Scientist: The target is a FAS1 domain-containing protein from leotiomyceta.

Target sequence: MPSPGSSITLSDVIGTERLISIFSGFTRDIDTVSQRLESSSLNTTVLAPSDTAIRELPRKPWEDPRDYAALGTNAYGGEDGEDRAHKNLRRFVEAHVVPESPWGKETKVQTVAGNTVWWEEKEGKRWVMPGSIEVETVAKSVGNGEVWIMKGVNNYA

Starting nanobody: EVQLVESGGGLVQPGGSLRLSCAASGGLSSIYRLGWFRQAPGKEREFVAAIWIDFGSPAYADSVKGRFTISADNSKNTAYLQMNSLKPEDTAVYYCAKREYGRFGDWGQGTLVTVSS

Computed backbone of the complex, before any changes:
Amino acid sequence: MPSPGSSITLSDVIGTERLISIFSGFTRDIDTVSQRLESSSLNTTVLAPSDTAIRELPRKPWEDPRDYAALGTNAYGGEDGEDRAHKNLRRFVEAHVVPESPWGKETKVQTVAGNTVWWEEKEGKRWVMPGSIEVETVAKSVGNGEVWIMKGVNNYA
Amino acid sequence: EVQLVESGGGLVQPGGSLRLSCAASGGLSSIYRLGWFRQAPGKEREFVAAIWIDFGSPAYADSVKGRFTISADNSKNTAYLQMNSLKPEDTAVYYCAKREYGRFGDWGQGTLVTVSS
């Protein structure tokens, strides 16, 4: 029988991973994801890009080249710009949230953003497909899921 | 719980400069997006500037771009708004806020900036 306070959730642990401090912060801004990570009744695999992977992106997670083309260099200024950046960030974060845990090898699922992903094991390592993104480590495994630290990012366009 | 305290407001002549500070109790490291807003009497609170703390990436309202600079110093747990070339229309109470759950909140008490000759 469950006891009060015995279940640790992803929301309790994701912020303790120093390699994913940027992505962890983003999850708190995306209400659908934040609520999912807090829920003991929903099972989730978080494909968290490392801080290094995010910093190496050619564009920031909240940026879309079409916004710049339509609105110029201040595309994300003002309240409209804040909303625009938040929508883009939501798409980025949700592309890294798999609503299944445990997530079986070679099992195709859709991320919360709707992208189809699966993972394969090669030479003792996990690779998230498509895109062949190496999983650095499975950093946490808790009552409502797991946090996987990724060496790259999923397609979020 | 993180609290934000603004300081640095005052009376300044047109063309002058001020630097506002936003001190974060509990530290800036817990804040990924911090913004400055302002409210003139009889008007709604409006966005001025915001910064992605981890990236140092700023965004500005059109009315202040080129004149104001937002920055953050994690070692001092303080964000700043450097305001140059001030105009009478910049007169307002300035607030800092942090973004959480899709919106800015946890507002400070505000600091008054008056630009008049």
């Amino acid at each position: 029988m469950p006891s009060p306070g015995s279940s640790i959730t992803l929301s309790d642990v994701i912020g303790t991973e120093r390699l994913i401090s940027i992505f962890s912060g983003f999850t708190r801004d995306i209400d659908t994801v934040s609520q999912r990570l807090e829920s003991s009744s929903l099972n989730t695999t978080v494909l968290a890009p490392s801080d290094t992977a995010i910093r190496e992106l050619p564009r920031k997670p909240w940026e879309d080249p079409r916004d710049y083309a339509a609105l110029g260099t201040n595309a994300y200024g003002g309240e409209d710009g804040e909303d625009r950046a938040h929508k883009n960030l939501r798409r980025f974060v949700e592309a890294h949230v798999v609503p299944e845990s445990p997530w079986g090898k070679e099992t195709k699922v859709q991320t919360v953003a709707g992208n189809t992903v699966w993972w394969e094991e090669k030479e003792g390592k996990r690779w998230v497909m498509p895109g062949s993104i190496e999983v650095e480590t499975v950093a946490k495994s808790v009552g409502n899921g797991e946090v996987w630290i990724m060496k790259g990012v999923n397609n979020y366009a | 719980e993180v609290q934000l305290v603004e300081s640095g407001g005052g009376l300044v002549q047109p063309g002058g400069s001020l630097r506002l500070s936003c001190a974060a109790s509990g530290g800036l490291s817990s804040i990924y997006r911090l913004g400055w807003f302002r409210q003139a009497p009889g008007k709604e609170r409006e966005f001025v500037a915001a910064i992605w703390i981890d990236f140092g990436s700023p965004a500005y309202a059109d009315s202040v771009k080129g004149r104001f600079t937002i920055s953050a110093d994690n070692s001092k747990n303080t964000a700043y708004l450097q305001m140059n070339s001030l105009k009478p229309e910049d007169t307002a109470v300035y607030y800092c806020a942090k973004r959480e759950y899709g919106r800015f909140g946890d507002w400070g008490q505000g600091t008054l900036v008056t630009v008049s000759s």

Colleague: All structures and outcomes here are computed predictions about the interface, not measurements.

Scientist: Numbering each chain sequentially, what does Ser30→Pro + Trp52→Tyr do to the binder?

Colleague: Ser30 grazes target Arg28, while Trp52 rests against target Phe26, Trp62 and Leu89. This variant is expected to be a weaker binder than the start. Pro30 meets Arg28, but Tyr52 keeps only Trp62, so the smaller ring may cover that hydrophobic patch too thinly.

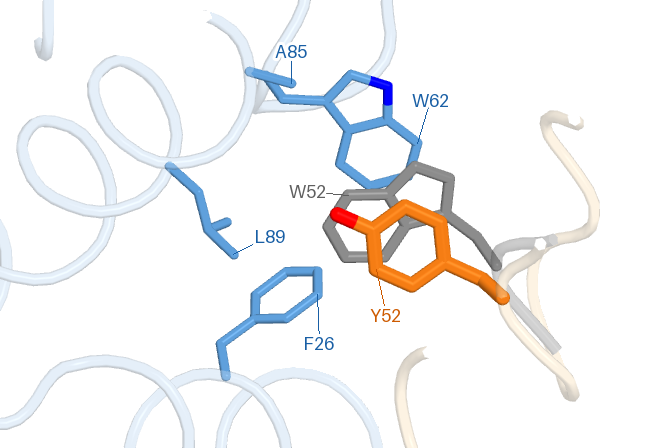
Trp52→Tyr is shown near target Phe26, Trp62 and Leu89, with the old side chain gray, the new orange and target residues blue. Throughout, dashed lines are the polar contacts of just the one model drawn; the text goes by what most predictions agree on, which may be fewer bonds.

Scientist: What about Tyr101→Arg + Phe104→Trp in CDR3?

Colleague: Tyr101 touches target Ser34 and shares a backbone hydrogen bond with target Arg28; Phe104 lies against target Glu82. The pair is predicted to strengthen binding and becomes the running best. Arg101 keeps that bond and adds a backbone bond to target Asp29 and a salt bridge to target Glu38, while Trp104 only skims Glu82. Charge pairing plausibly helps, though neither replacement is isolated.

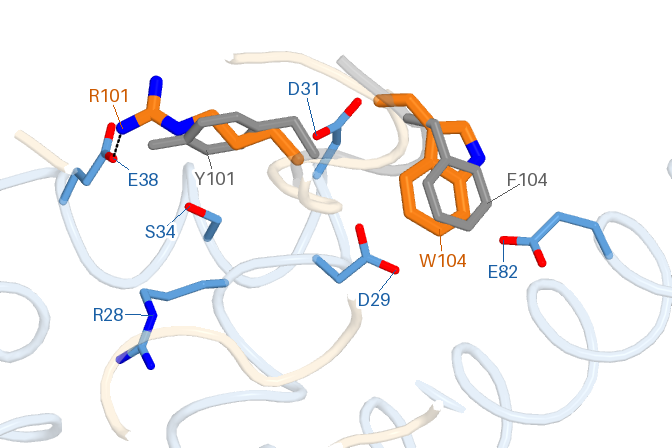
Tyr101→Arg + Phe104→Trp is shown with target Arg28, Glu38 and Glu82.

Scientist: And Tyr32→Leu + Asp54→Asn?

Colleague: In CDR1, Tyr32 contacts target Gly25 and hydrogen-bonds to target Asp29; in CDR2, Asp54 touches target Ile22. This is a better predicted binder, so both replacements carry forward. Leu32 trades the hydrogen bond for contact with target Phe26, and Asn54's backbone bonds to target Arg55. Either could contribute.

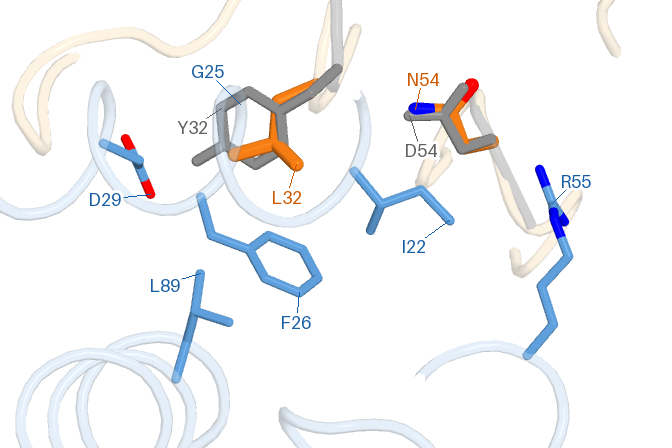
Tyr32→Leu + Asp54→Asn appears with target Ile22, Phe26, Asp29 and Arg55.

Scientist: How does Leu32→Phe + Gly102→Pro fare?

Colleague: Leu32 sits against target Gly25, Phe26 and Asp29, and Gly102's backbone bonds to Asp29. A far weaker binder is expected, and no reliable pose emerges to explain it. Proline lacks a backbone amide hydrogen and phenylalanine adds bulk, but blaming either is conjecture.

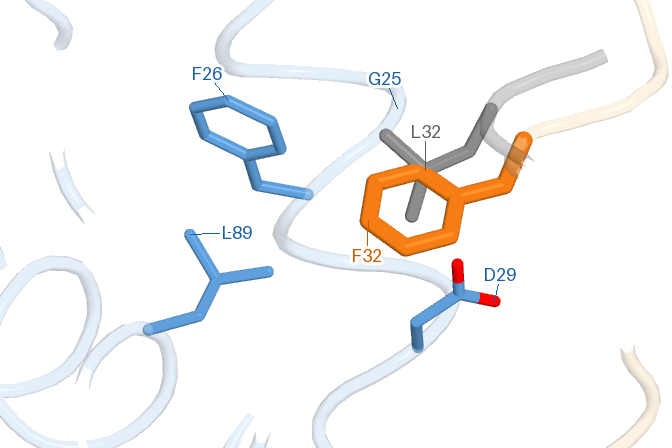
Leu32→Phe is shown beside target Gly25, Phe26 and Asp29.

Scientist: What happens with Arg101→Lys + Trp104→Arg?

Colleague: Arg101 holds target Arg28 and Glu38, while Trp104 brushes target Glu82. These replacements are predicted to weaken binding greatly. Arg104 pairs with target Glu79, but Lys101 loses both links, and binder Arg99 loses its salt bridge to target Asp29. Positive charge alone may not suffice at 101.

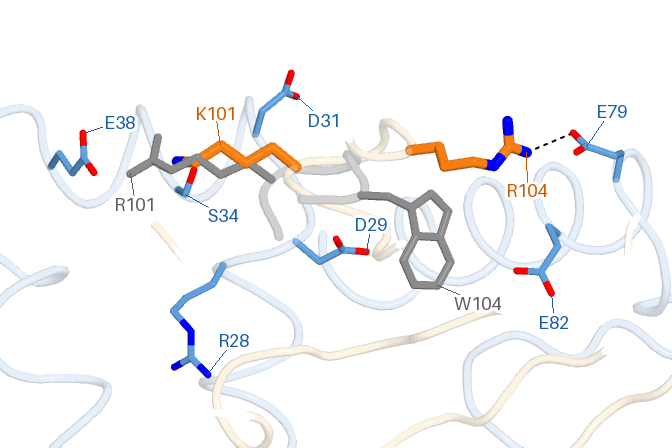
Arg101→Lys + Trp104→Arg appears with target Glu38, Glu79 and Glu82.

Scientist: And Leu32→His alone?

Colleague: Leu32 meets target Gly25, Phe26 and Asp29 without hydrogen bonding. The variant is expected to be a stronger binder and becomes the running best. His32 gives up Phe26 but hydrogen-bonds to Asp29, suggesting that a compact polar ring suits this acidic spot.

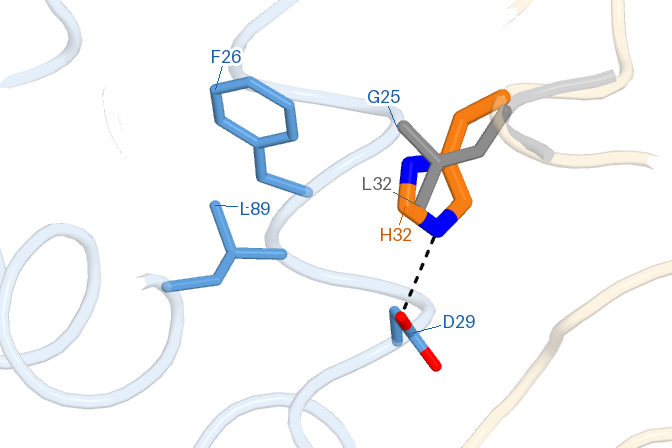
Leu32→His is shown beside target Gly25, Phe26 and Asp29.

Scientist: What does Phe55→Met do?

Colleague: Phe55, in CDR2, nestles among target Ile22, Phe26, Ile54, Lys60 and Trp62. Methionine makes a poorer predicted binder. It loses Phe26 while keeping the others, so a flexible chain probably fills this largely hydrophobic pocket less well than a ring.

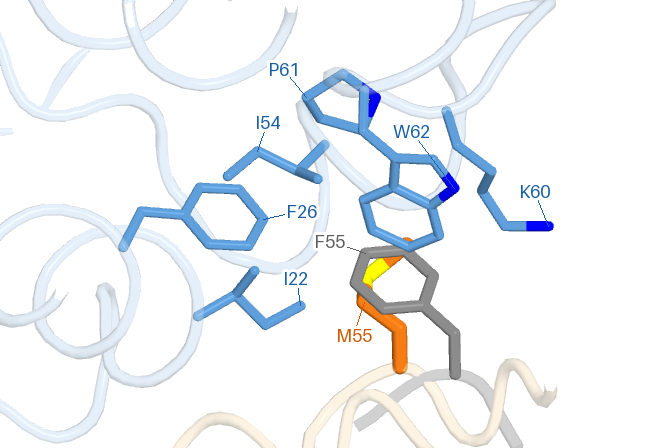
Phe55→Met appears among target Ile22, Phe26, Ile54 and Trp62.

Scientist: How about Asn54→Asp + Gly102→Ser?

Colleague: Asn54 contacts target Ile22 and Arg55; Gly102 holds target Asp29 through its backbone. The combination is predicted to strengthen binding, giving a new running best. Restored Asp54 keeps the same contacts. Ser102 retains the backbone bonds and adds hydrogen bonds to target Asp29, Asp31, His86 and Arg90. That network around a small hydroxyl is the likelier cause, although the replacements arrive together.

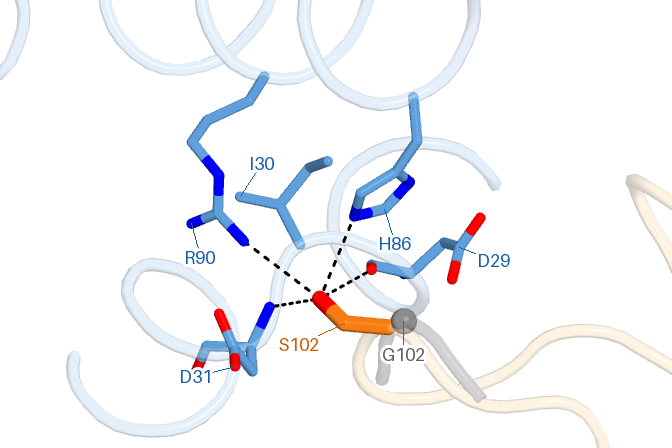
Gly102→Ser is shown with target Asp29, Asp31, His86 and Arg90.

Scientist: And Ser30→Ile in CDR1?

Colleague: Ser30 now bonds to target Arg28 through its backbone. Predicted binding is essentially unchanged, so serine stays. Ile30 makes the same bond, which presumably depends little on the side chain.

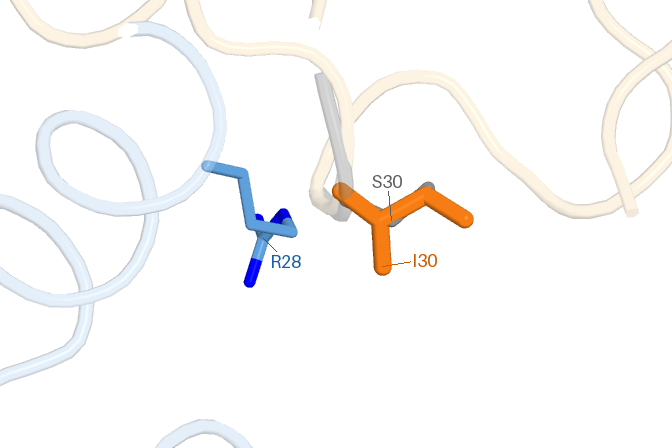
Ser30→Ile appears beside target Arg28.

Scientist: What comes of Glu100→Ile + Arg101→Asp?

Colleague: Glu100 lightly touches target Arg28 and Asp29; Arg101 bonds to target Arg28, Ser34 and Glu38. The result is a far poorer predicted binder. Ile100 finds no lasting contact, and Asp101 shifts to target Asp29, His86 and Arg90, close to the negative target Asp31. Repulsion there may matter, as may losing the salt bridges to Glu38 and from binder Arg99 to Asp29.

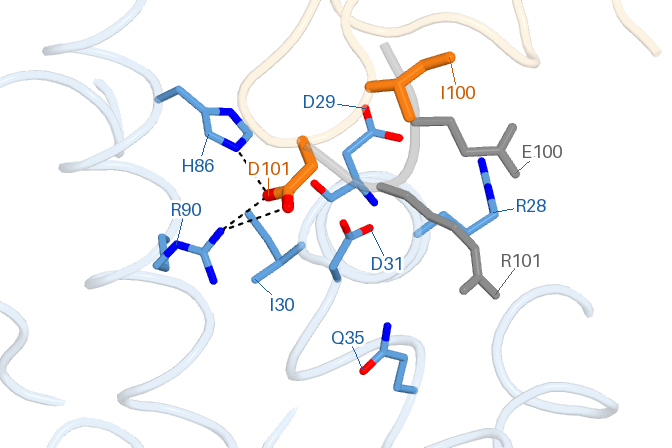
Glu100→Ile + Arg101→Asp is shown with target Asp29, Asp31, His86 and Arg90.

Scientist: What about Phe55→Tyr + Arg101→Leu?

Colleague: Phe55 fills the pocket by target Phe26, and Arg101 reaches target Ser34 and Glu38. This is expected to be a much weaker binder. Tyr55 keeps the pocket contacts and adds target Pro61, while Leu101 exchanges Ser34 and Glu38 for target Asp31. Binder His32 also loses its hydrogen bond to target Asp29. Lost polar links or a poorly accommodated hydroxyl could be responsible.

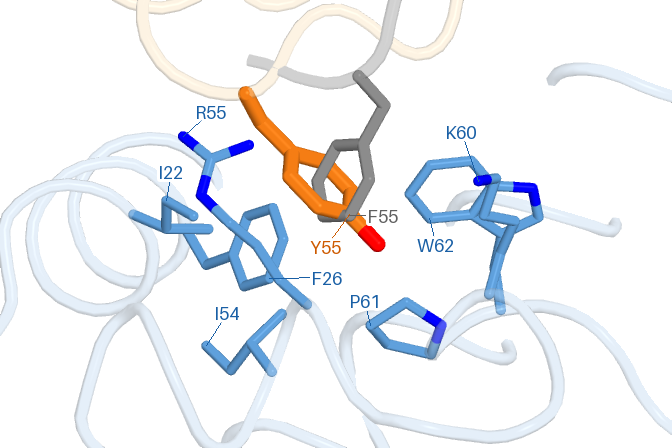
Phe55→Tyr appears among target Phe26, Pro61 and Trp62.

Scientist: And Glu100→Asp + Arg101→Trp?

Colleague: Glu100 hardly engages the target, whereas Arg101 bonds to its Arg28, Ser34 and Glu38. The pair is predicted to weaken binding sharply. Asp100 stays peripheral, and Trp101 leans on target Asp31 and Ser34 without those bonds. Aromatic bulk seems a poor substitute on this polar surface.

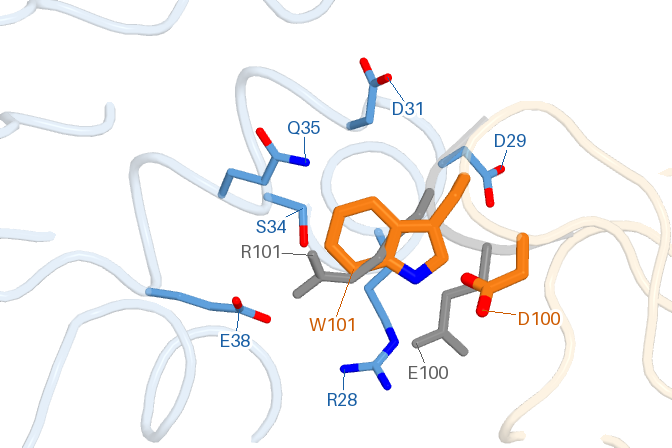
Glu100→Asp + Arg101→Trp is shown with target Arg28, Asp31, Ser34 and Glu38.

Scientist: How does Ser102→Lys fare?

Colleague: Ser102 links target Asp29, Asp31, His86 and Arg90. Lysine gives a far poorer predicted binder. It touches His86 but loses the hydrogen bonds and brings positive charge near Arg90, so both its length and its charge probably hurt.

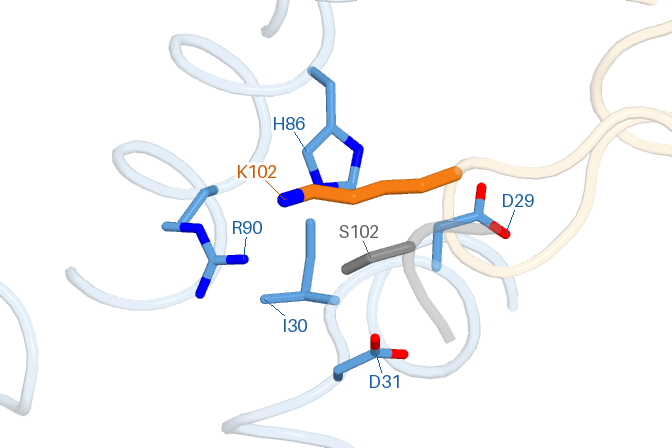
Ser102→Lys appears with target Asp31, His86 and Arg90.

Scientist: What of His32→Tyr + Arg101→Tyr?

Colleague: His32 contacts target Gly25 and Asp29; Arg101 engages target Arg28, Ser34 and Glu38. With both starting tyrosines back, a much weaker binder than the running best is expected. Tyr32 still hydrogen-bonds to Asp29, but Tyr101 keeps only the backbone bond to Arg28. The missing salt bridge is again a plausible cause, though Tyr32 may contribute.

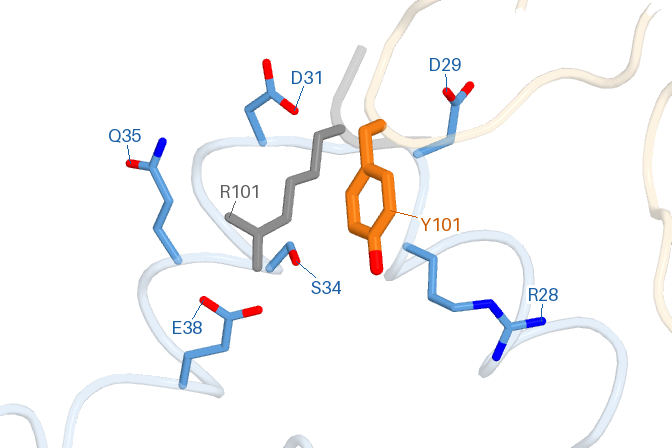
Arg101→Tyr is shown with target Arg28, Ser34 and Glu38.

Scientist: And Phe55→Leu + Arg99→Gln?

Colleague: Phe55 occupies the target's hydrophobic pocket; Arg99, in CDR3, makes a salt bridge to target Asp29 and a hydrogen bond to target His86. Together the replacements are predicted to weaken binding severely. The binder cannot be placed with confidence, so poorer pocket filling and lost charge are only guesses.

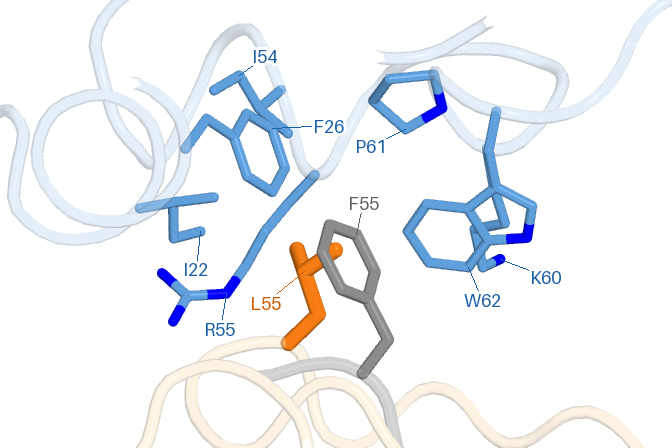
Phe55→Leu appears among target Ile22, Phe26 and Trp62.

Scientist: What does Asp54→Leu + Arg99→Ser do?

Colleague: Asp54 contacts target Ile22 and Arg55, while Arg99 holds target Asp29 and His86. This variant is a poorer predicted binder. Leu54 keeps those contacts and adds target Ser21. Ser99 hydrogen-bonds to Asp29 but lacks the salt bridge and the His86 bond, which may outweigh the added packing.

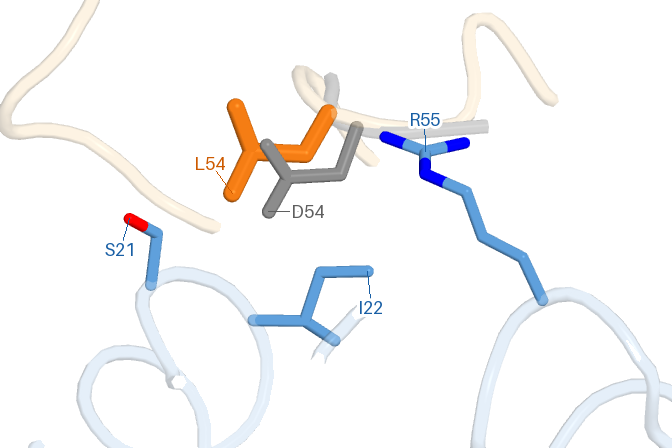
Asp54→Leu is shown with target Ser21, Ile22 and Arg55.

Scientist: Which design is best overall?

Colleague: The one carrying Tyr32→His + Tyr101→Arg + Gly102→Ser + Phe104→Trp, which is expected to be a far stronger binder than the start.

Its sequence: EVQLVESGGGLVQPGGSLRLSCAASGGLSSIHRLGWFRQAPGKEREFVAAIWIDFGSPAYADSVKGRFTISADNSKNTAYLQMNSLKPEDTAVYYCAKRERSRWGDWGQGTLVTVSS

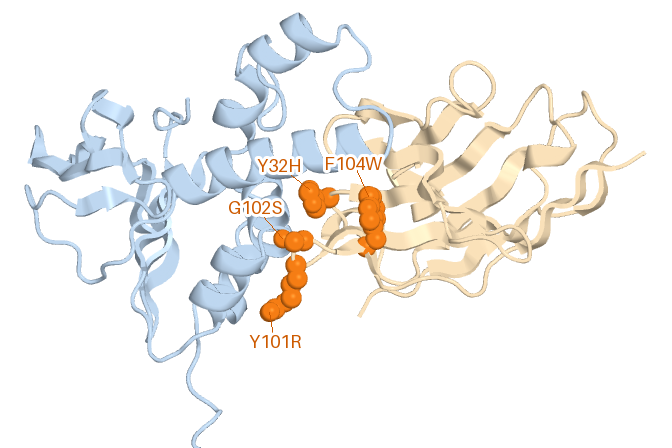
The whole complex is shown with the target pale blue, the binder pale orange and side chains that differ from the start as orange spheres.

Scientist: So what does this target want from a binder?

Colleague: The predictions favor aromatic Trp52 and Phe55 against the hydrophobic surface around target Trp62, and polar side chains around target Asp29. There, the binder's His32 offers a hydrogen bond and its Arg99 a salt bridge. Binder Arg101 reaches target Glu38, and the small Ser102 fits among target Asp31, His86 and Arg90. Binder position 30 tolerates isoleucine, while the value of Trp104 is unresolved.

They disfavor methionine at binder position 55 and lysine at 102. On the less certain evidence of paired replacements, they also argue against a smaller ring at 52, proline at 102, and giving up Arg99 or Arg101.